Mutating a minibinder against a TetR family regulator

The target was the TetR family transcriptional regulator C-terminal domain-containing protein from Mycobacteroides abscessus.

Target sequence: MAAAFGQWQSLLADGLIRMQDRGHLDPHEDPQRLAAAVLATLQGGMLMGRATMDITVLRDSLEMALDSIRRALRD

Starting binder sequence: PSEAALAPLLLLAAGGPQLSEEEQEKVEEAQEIYQEAQEESEELSEEEKRAKAEEVADIINEVLGDEFGISREELVEGVKELIEEA

The predicted pose of the binder on its target:
């Protein structure tokens, strides 16, 4: 379980690191911490959405996760 | 990387205890195709990159697509962009 989360977090963090290296993400942002928070948000949305059989819960969680990354983007 | 690539990136990372073993295996397959395509990105033509993006997007769509409400075309374009960023 924990090792699988580490792999998923690393994949997301690697993408964020690439964005940061190209100047798109705030250089003071910690990609590992952002990736962990985003992953937790998605996991909660999947849990609740499947448990309630309500796809909008999952979609809202995805949008919140996207918004958190958008706020870390460099303007 | 454009903002449009973020949703496919998150979907590739969406594995976890909420997926069945079968679903997790499919997501991991999609991750492998994606990572290999990134490593080969400079060697792939635009047509080949799109074909790889379609493979990844079709797997994601099969496992997760209906739940997220993102179109196949949006997934394909986002994954292709992620592959090109390698």
């Amino acid at each position: 379980m924990a090792a699988a989360f580490g792999q998923w977090q690393s994949l997301l963090a690697d993408g964020l690191i690439r964005m940061q290296d190209r100047g798109h993400l705030d250089p003071h942002e910690d990609p590992q911490r952002l990736a962990a928070a985003v992953l937790a948000t998605l996991q909660g949305g999947m849990l609740m959405g499947r448990a309630t059989m309500d796809i909008t819960v999952l979609r809202d969680s995805l949008e919140m996760a996207l918004d958190s990354i958008r706020r870390a983007l460099r303007d | 990387p454009s903002e449009a690539a973020l949703a496919p990136l998150l979907l590739l990372a969406a594995g976890g205890p909420q997926l069945s073993e079968e679903e997790q295996e499919k997501v991991e397959e999609a991750q492998e195709i994606y990572q290999e395509a990134q490593e080969e990105s400079e060697e792939l033509s635009e047509e080949e990159k799109r074909a790889k993006a379609e493979e990844v997007a079709d797997i994601i769509n099969e496992v997760l697509g209906d739940e997220f409400g993102i179109s196949r075309e949006e997934l394909v374009e986002g994954v292709k962009e992620l592959i090109e960023e390698a």

None of these binders was made or tested, and every structure and binding effect described is a prediction.

Trial 1 introduced A13S into the binder's first helix, where Ala13 lay at the edge of contact with target Trp8, Leu11, Leu12 and Leu39. Once the mutation was in place, the predicted interaction strengthened. Ser13 rested against target Leu12, and binder Pro17 and Gln18 gained contacts with target Gln43, including a backbone hydrogen bond from Gln18. The slightly larger side chain may have fitted better and helped seat the following loop. This design became the parent, the basis for further mutation.

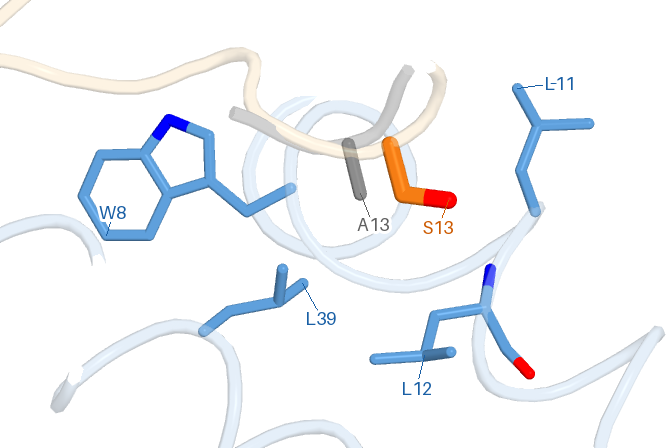
A13S is shown beside target Trp8, Leu11, Leu12 and Leu39, with the old side chain gray, the new one orange and target residues blue. Dashes in these pictures mark polar contacts in a single prediction; some don't hold up in repeat predictions, and the text doesn't count them.

Trial 2 combined Q18A and E85D. In the binder's loop, Gln18 touched target Gln43, Met46 and Leu47 and made backbone hydrogen bonds to Gln43 and Arg50, while Glu85 in the fourth helix formed a salt bridge and a backbone hydrogen bond with target Arg22. According to the prediction, the pair made the binder better at holding the target. All these interactions survived, and Asp85 also lay against Arg22. The long glutamine side chain thus seemed dispensable, although neither mutation could be credited alone. Both were carried forward.

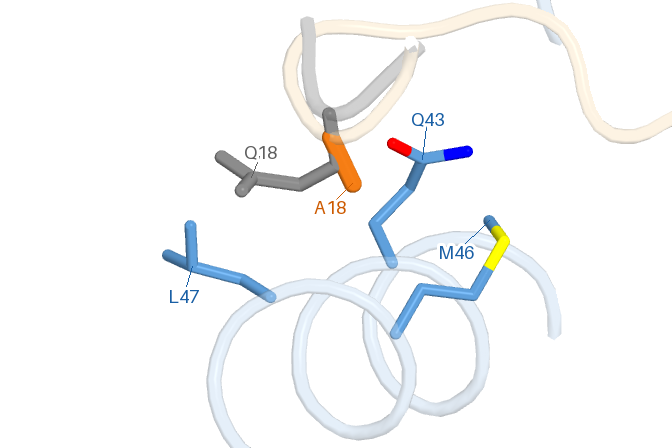
Q18A is shown with target Gln43, Met46 and Leu47.

Trial 3 made F68W in the third helix, where Phe68 sat against target Leu42, Met46, Leu58 and Leu62. What the mutation produced was weaker predicted binding, and the parent was kept. Trp68 reached the same residues, so the contacts did not explain the decline. Possibly this hydrophobic patch suited the shape of a phenyl ring better than that of the larger indole.

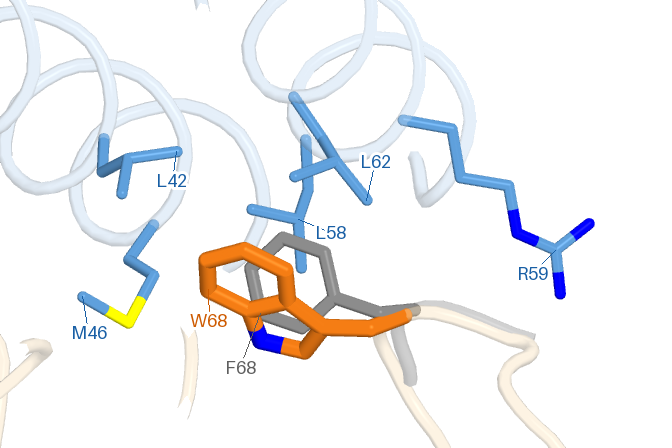
F68W is shown with target Leu42, Met46, Leu58, Arg59 and Leu62.

Trial 4 applied S13F to the serine resting against target Leu12. Bearing this substitution, the binder was predicted to bind far less strongly than the parent, and Ser13 stayed. The mutant could not be placed reliably on the target, leaving no contacts to inspect. A site that accepted alanine and serine probably lacked room for an aromatic ring.

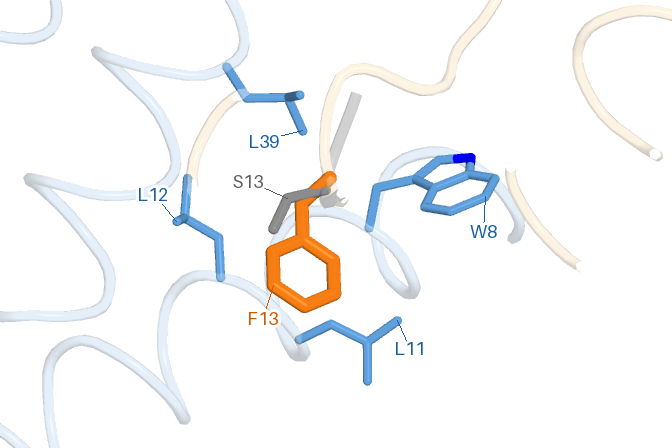
S13F is shown with target Trp8, Leu11, Leu12 and Leu39.

Trial 5 paired E67L with F68E in the third helix. Glu67 had formed a salt bridge with target Arg50, touched Leu58 and made a backbone hydrogen bond to Arg59, while Phe68 covered the hydrophobic patch. Once both were replaced, the modelled interaction weakened greatly, and the pair was discarded. Leu67 touched target Ile55 and Leu58 but could not pair with Arg50, and Glu68 left the patch for a salt bridge with target Arg59. The new ion pair apparently could not repay the loss of both the old one and the aromatic packing.

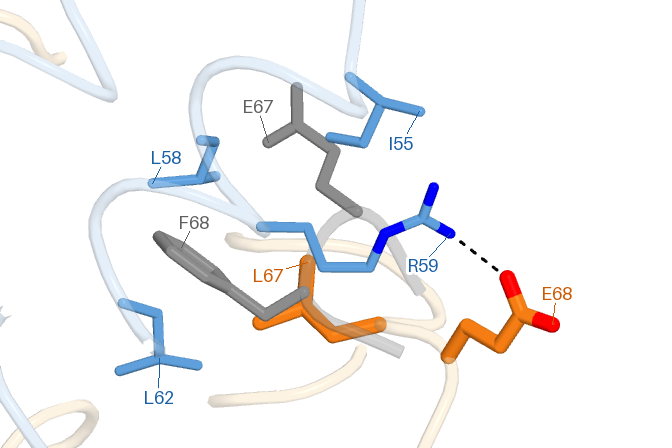
F68E and E67L are shown with target Ile55, Leu58, Arg59 and Leu62, with the old binder laid onto the new pose.

Trial 6 introduced G16H and D85Q. Loop residue Gly16 only grazed target Trp8 and Gln43, whereas Asp85 paired with target Arg22. According to the prediction, the mutations made the binder much worse at holding the target, and neither was kept. No dependable bound arrangement emerged. Histidine may have crowded the loop or disfavored a backbone shape open to glycine, and glutamine lacked the charge for a salt bridge, but these effects could not be separated.

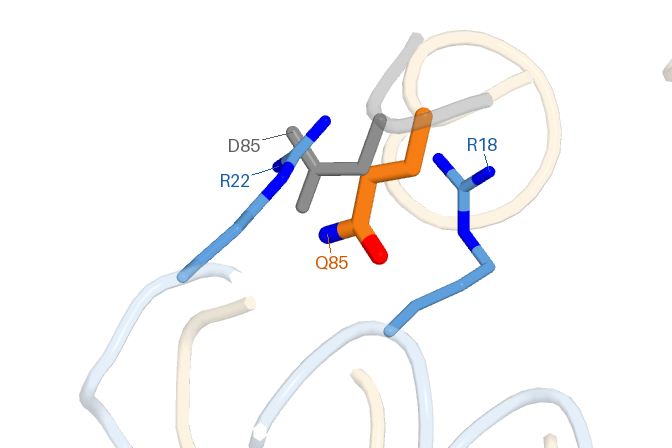
D85Q is shown with target Arg18 and Arg22.

Trial 7 made E23S and E67G, replacing glutamates in the second and third helices that both formed salt bridges with target Arg50. What this produced was much weaker computed binding, so the parent stood. Ser23 made no lasting contact with the target, and Gly67 merely brushed target Arg59. Removing both acidic partners of Arg50 was a likely cause, and glycine may also have loosened the helix.

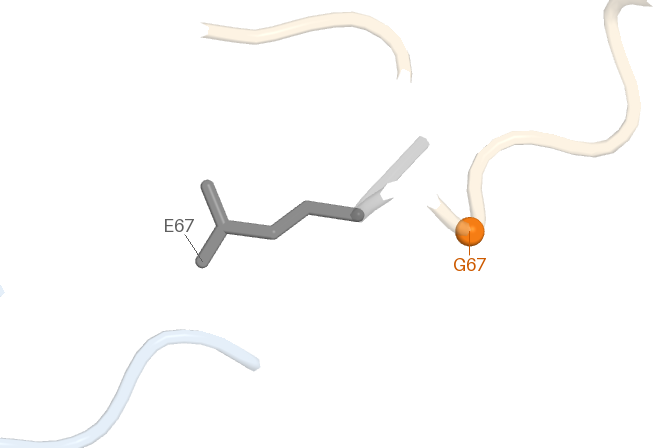
E67G is shown with the old binder laid onto the new pose and no target residue close enough to draw.

Trial 8 combined P17M and D66F. Loop residue Pro17 touched target Gln43, and Asp66 in the third helix made a backbone hydrogen bond to target Arg59. Bearing these substitutions, the binder was expected to bind far less strongly, and they were dropped. Met17 touched target Met1 instead, Phe66 found no consistent partner, and binder Ala18 lost its hydrogen bond to Gln43. Proline restricts the backbone and may have held the loop in register, though the loss at position 66 could also have mattered.

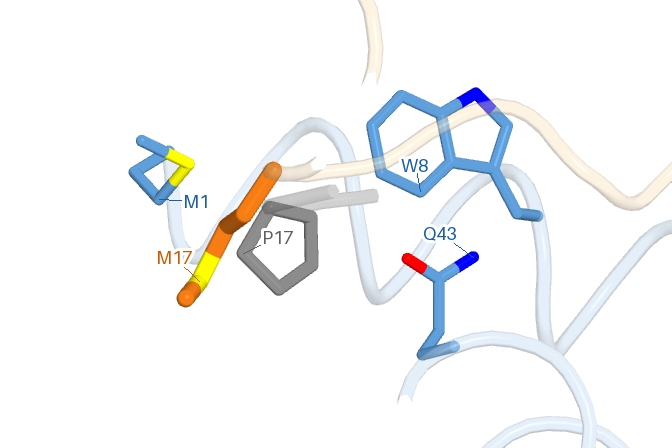
P17M is shown with target Met1, Trp8 and Gln43.

Trial 9 introduced L9Y and E67D. Leu9 in the first helix lay against target Leu12, and Glu67 engaged target Arg50, Leu58 and Arg59. With these mutations in place, the predicted interaction weakened, and the parent was retained. Tyr9 kept the Leu12 contact, touched target Gly15 and hydrogen bonded to the backbone of target Leu11 and Gly15, but Asp67 touched only target Ile55. Aspartate has the charge of glutamate with one methylene less, and it may have been too short to reach Arg50.

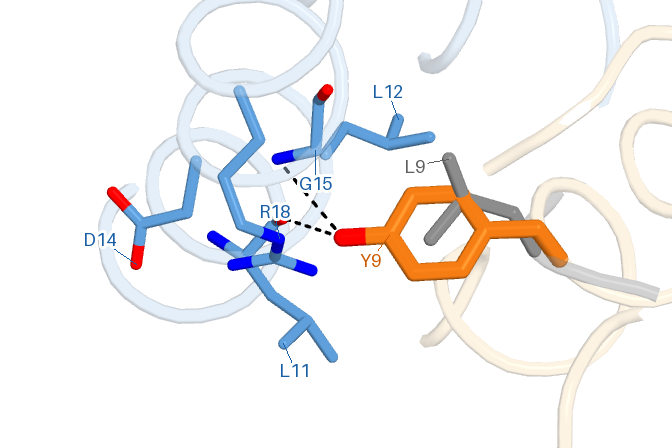
L9Y is shown with target Leu11, Leu12, Asp14, Gly15 and Arg18.

Trial 10 placed A14P and A18Y in the loop. Both alanines made backbone hydrogen bonds to target Gln43, and Ala18 also engaged target Met46, Leu47 and Arg50. The prediction was that the pair made the binder far worse at holding the target, and it was rejected. No trustworthy model of the complex was obtained. Proline, which lacks an amide hydrogen and constrains the backbone, may have disturbed the loop's hydrogen bonding, or tyrosine may have been too bulky.

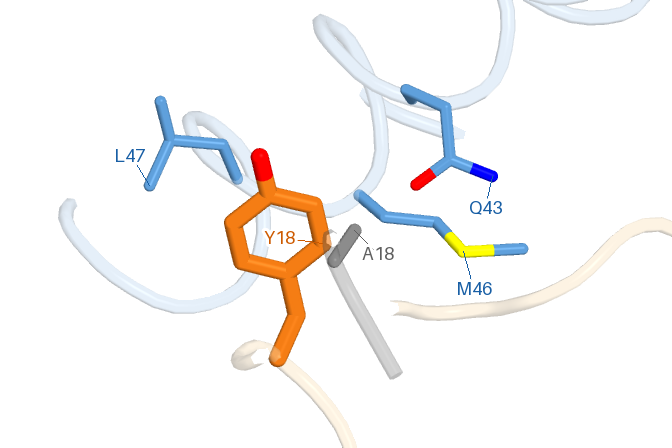
A18Y is shown with target Gln43, Met46 and Leu47.

Trial 11 made A18I alone, at the alanine lying against target Gln43, Met46 and Leu47. What it produced was much weaker predicted binding, so alanine stayed. Ile18 touched target Met46, Leu47 and Arg50 and kept the backbone bond to Arg50, but both it and binder Pro17 lost hold of Gln43. Since the longer glutamine had maintained that attachment, isoleucine's branching next to the backbone was a more plausible problem than size alone.

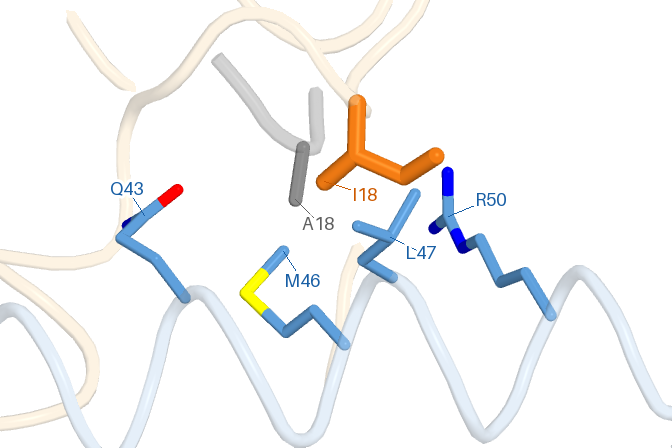
A18I is shown with target Gln43, Met46, Leu47 and Arg50.

Trial 12 combined P1V and A18D. The terminal Pro1 touched target Met19, and Ala18 linked the loop to target Gln43, Met46, Leu47 and Arg50. Bearing both substitutions, the binder bound far less strongly in the model, and neither was retained. Val1 still touched Met19. Asp18 held Arg50 and Leu47, adding a hydrogen bond to the Leu47 backbone, but lost Gln43 and Met46. A charge beside this largely nonpolar surface may have displaced the loop, although a contribution from valine could not be excluded.

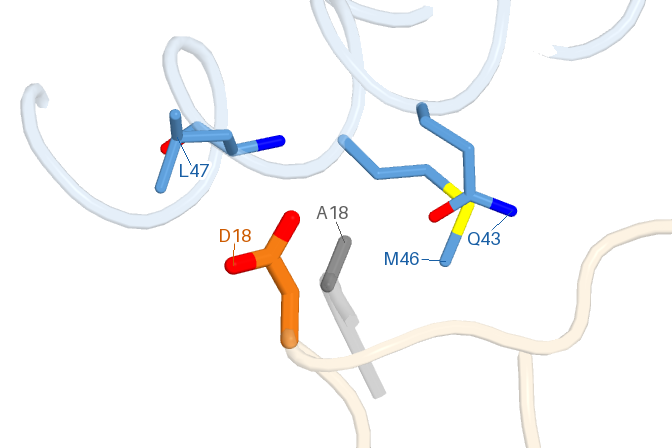
A18D is shown with target Gln43, Met46 and Leu47.

Trial 13 introduced E3Q and P17K. Glu3 in the first helix formed a salt bridge with target Arg70, and Pro17 touched target Gln43. Once they were exchanged, the computed interaction weakened sharply, and the parent remained. Gln3 lay against target Leu73 instead, and Lys17 had no stable contact. Binder Ala14 lost its bond to Gln43, and binder Leu19 parted from target Met46. Both the lost charge pair and a less ordered loop could have contributed.

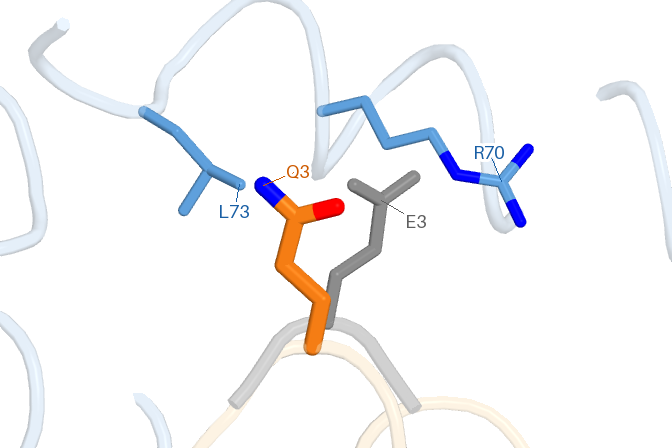
E3Q is shown with target Arg70 and Leu73.

Trial 14 paired A14G with E23Q. Ala14 made a backbone hydrogen bond to target Gln43, and Glu23 a salt bridge with target Arg50. According to the prediction, these mutations left the binder much worse at holding the target, and both were set aside. Gly14 kept its hydrogen bond, but Gln23 only skimmed Arg50. As in trial 7, the result suggested that the charge at position 23 mattered, though glycine may also have made the loop too flexible.

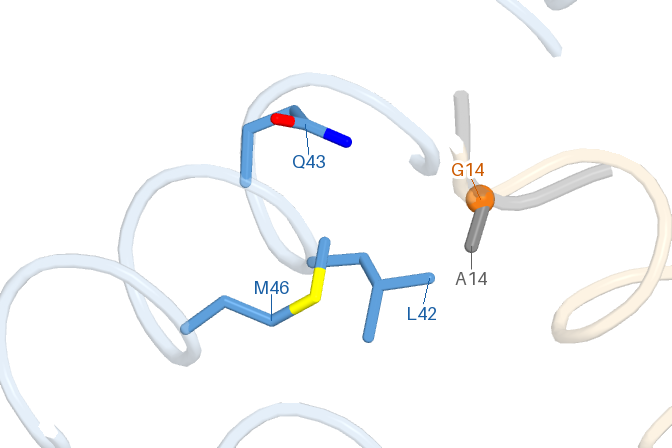
A14G is shown with target Leu42, Gln43 and Met46.

Trial 15 made L10I and L64H. Leu10 in the first helix contacted target Leu12, Val38, Ala65, Leu66 and Ile69, while Leu64 in the third helix scarcely reached target Met46 and Arg50. What the pair produced was tighter predicted binding, and this design became the parent. Ile10 traded Leu12 for target Leu42 and Leu62, and binder Ala14 also met Leu42, although Ala18 lost its backbone bond to Arg50. His64 stayed peripheral. A better hydrophobic fit at position 10 was plausible, but neither mutation was tried alone.

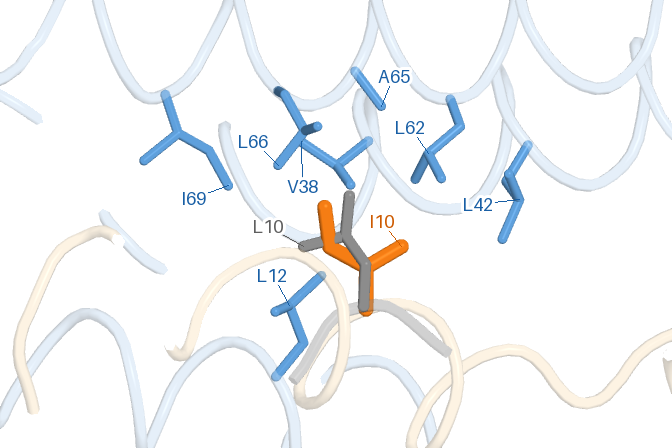
L10I is shown with target Leu12, Val38, Leu42, Leu62, Ala65, Leu66 and Ile69.

Trial 16 combined G15L and F68I. The binder's loop residue Gly15 made a backbone hydrogen bond to target Gln43, and Phe68 covered target Leu42, Met46, Leu58 and Leu62. Bearing these substitutions, the binder was predicted to bind far less strongly than its new parent, and they were discarded. Leu15 touched Leu42 and Met46 but lost the hydrogen bond, while Ile68 reached only Leu58. The added nonpolar contacts apparently could not make up for those losses.

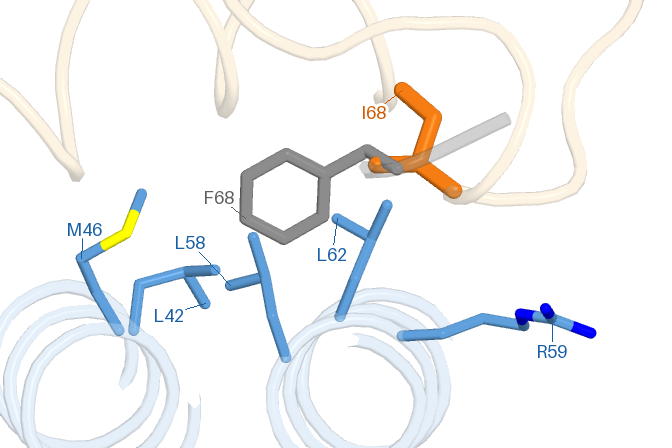
F68I is shown with target Leu42, Met46, Leu58, Arg59 and Leu62.

Trial 17 introduced A57G at a position in the third helix with no persistent target contact. Once it was introduced, the predicted interaction remained essentially unaltered, and the parent was kept. Gly57 likewise did not engage the target, which probably explained the tolerance, and a new contact between binder Ile70 and target Leu62 brought no evident benefit.

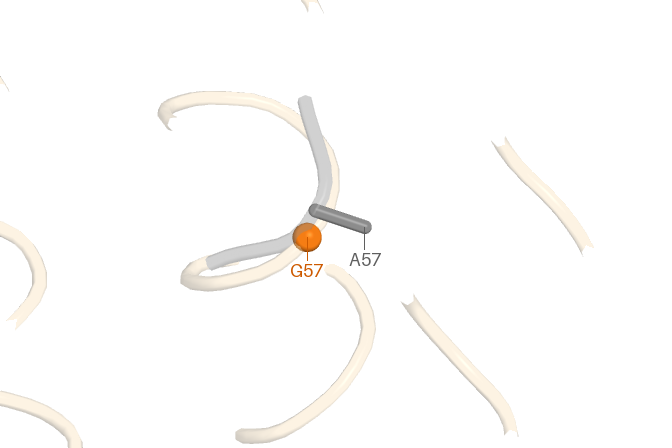
A57G is shown with no target residue close enough to draw.

Trial 18 made L6I and G15I. Leu6 in the first helix lay against target Met19 and Ile69, and binder Gly15 bonded to target Gln43. According to the prediction, the pair made the binder far worse at holding the target, and it was not kept. The binder's placement was too uncertain to yield contacts. Together with trial 16, this hinted that binder position 15 tolerated bulk poorly, although each trial included a second mutation.

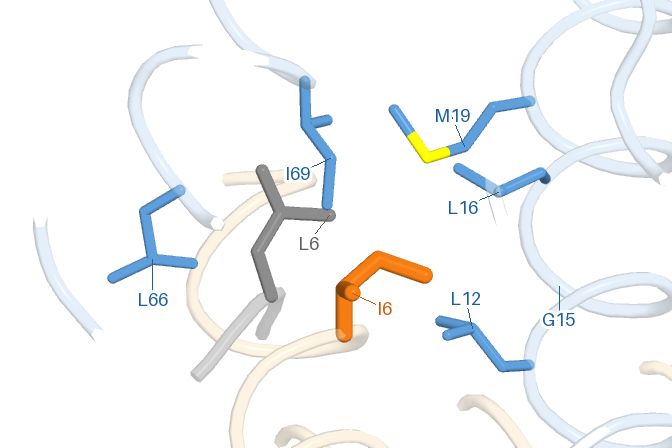
L6I is shown with target Leu12, Gly15, Leu16, Met19, Leu66 and Ile69.

Trial 19 combined P1Q and N61H. Pro1 touched target Met19, while Asn61 in the third helix had no regular partner on the target. What the mutations produced was tighter computed binding, and both were kept. Neither new residue made a sustained target contact, but binder Ala18 regained its backbone hydrogen bond to target Arg50. The effect may have been indirect, and the contacts did not reveal which mutation was responsible.

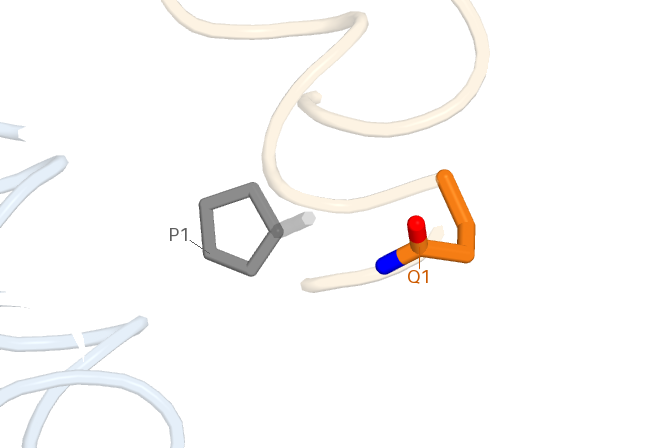
P1Q is shown with the old binder laid onto the new pose and no target residue near enough to draw.

The design from trial 19 was the best overall. It carried P1Q, L10I, A13S, Q18A, N61H, L64H and E85D, had a confidently modelled interface, and was predicted to bind far better than the starting binder.

Final binder sequence: QSEAALAPLILLSAGGPALSEEEQEKVEEAQEIYQEAQEESEELSEEEKRAKAEEVADIIHEVHGDEFGISREELVEGVKELIEDA

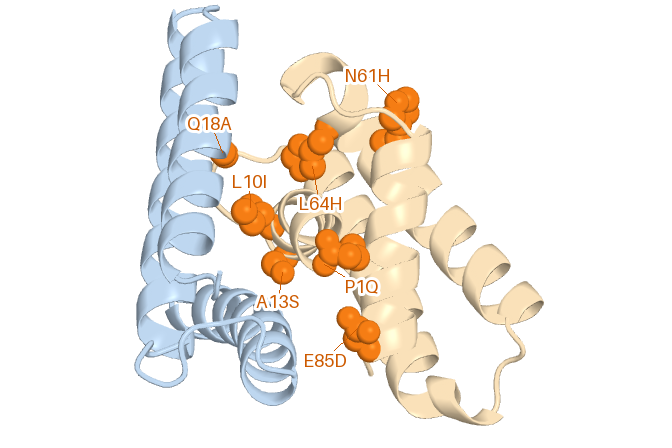
The whole final complex is shown with the target pale blue, the binder pale orange and side chains that differ from the start as orange spheres.

The predictions favored a binder that covered the target's hydrophobic helical surface with closely fitting side chains. Binder Leu6, Leu9 and Ile10 lay along target residues including Leu12, Met19, Val38, Leu66 and Ile69, and binder Phe68 covered Leu42, Met46, Leu58 and Leu62. Phenylalanine was preferred there to tryptophan, and designs with isoleucine or glutamate fared poorly. Small residues were favored at binder positions 13 and 18, namely serine and alanine, with the intervening Ala14, Gly15, Gly16 and Pro17 left intact, probably so that the loop's backbone could bond to target Gln43 and Arg50.

Around this core, the predictions favored acidic binder residues facing target arginines: Glu23 and Glu67 at Arg50, Glu3 at Arg70 and Asp85 near Arg22. They disfavored an aromatic ring at binder position 13 and isoleucine at 18. On the less certain evidence of paired mutations, they also disfavored tyrosine or aspartate at 18, bulk in place of the loop glycines, loss of Pro17, and shortening or neutralizing the glutamates that reached Arg50.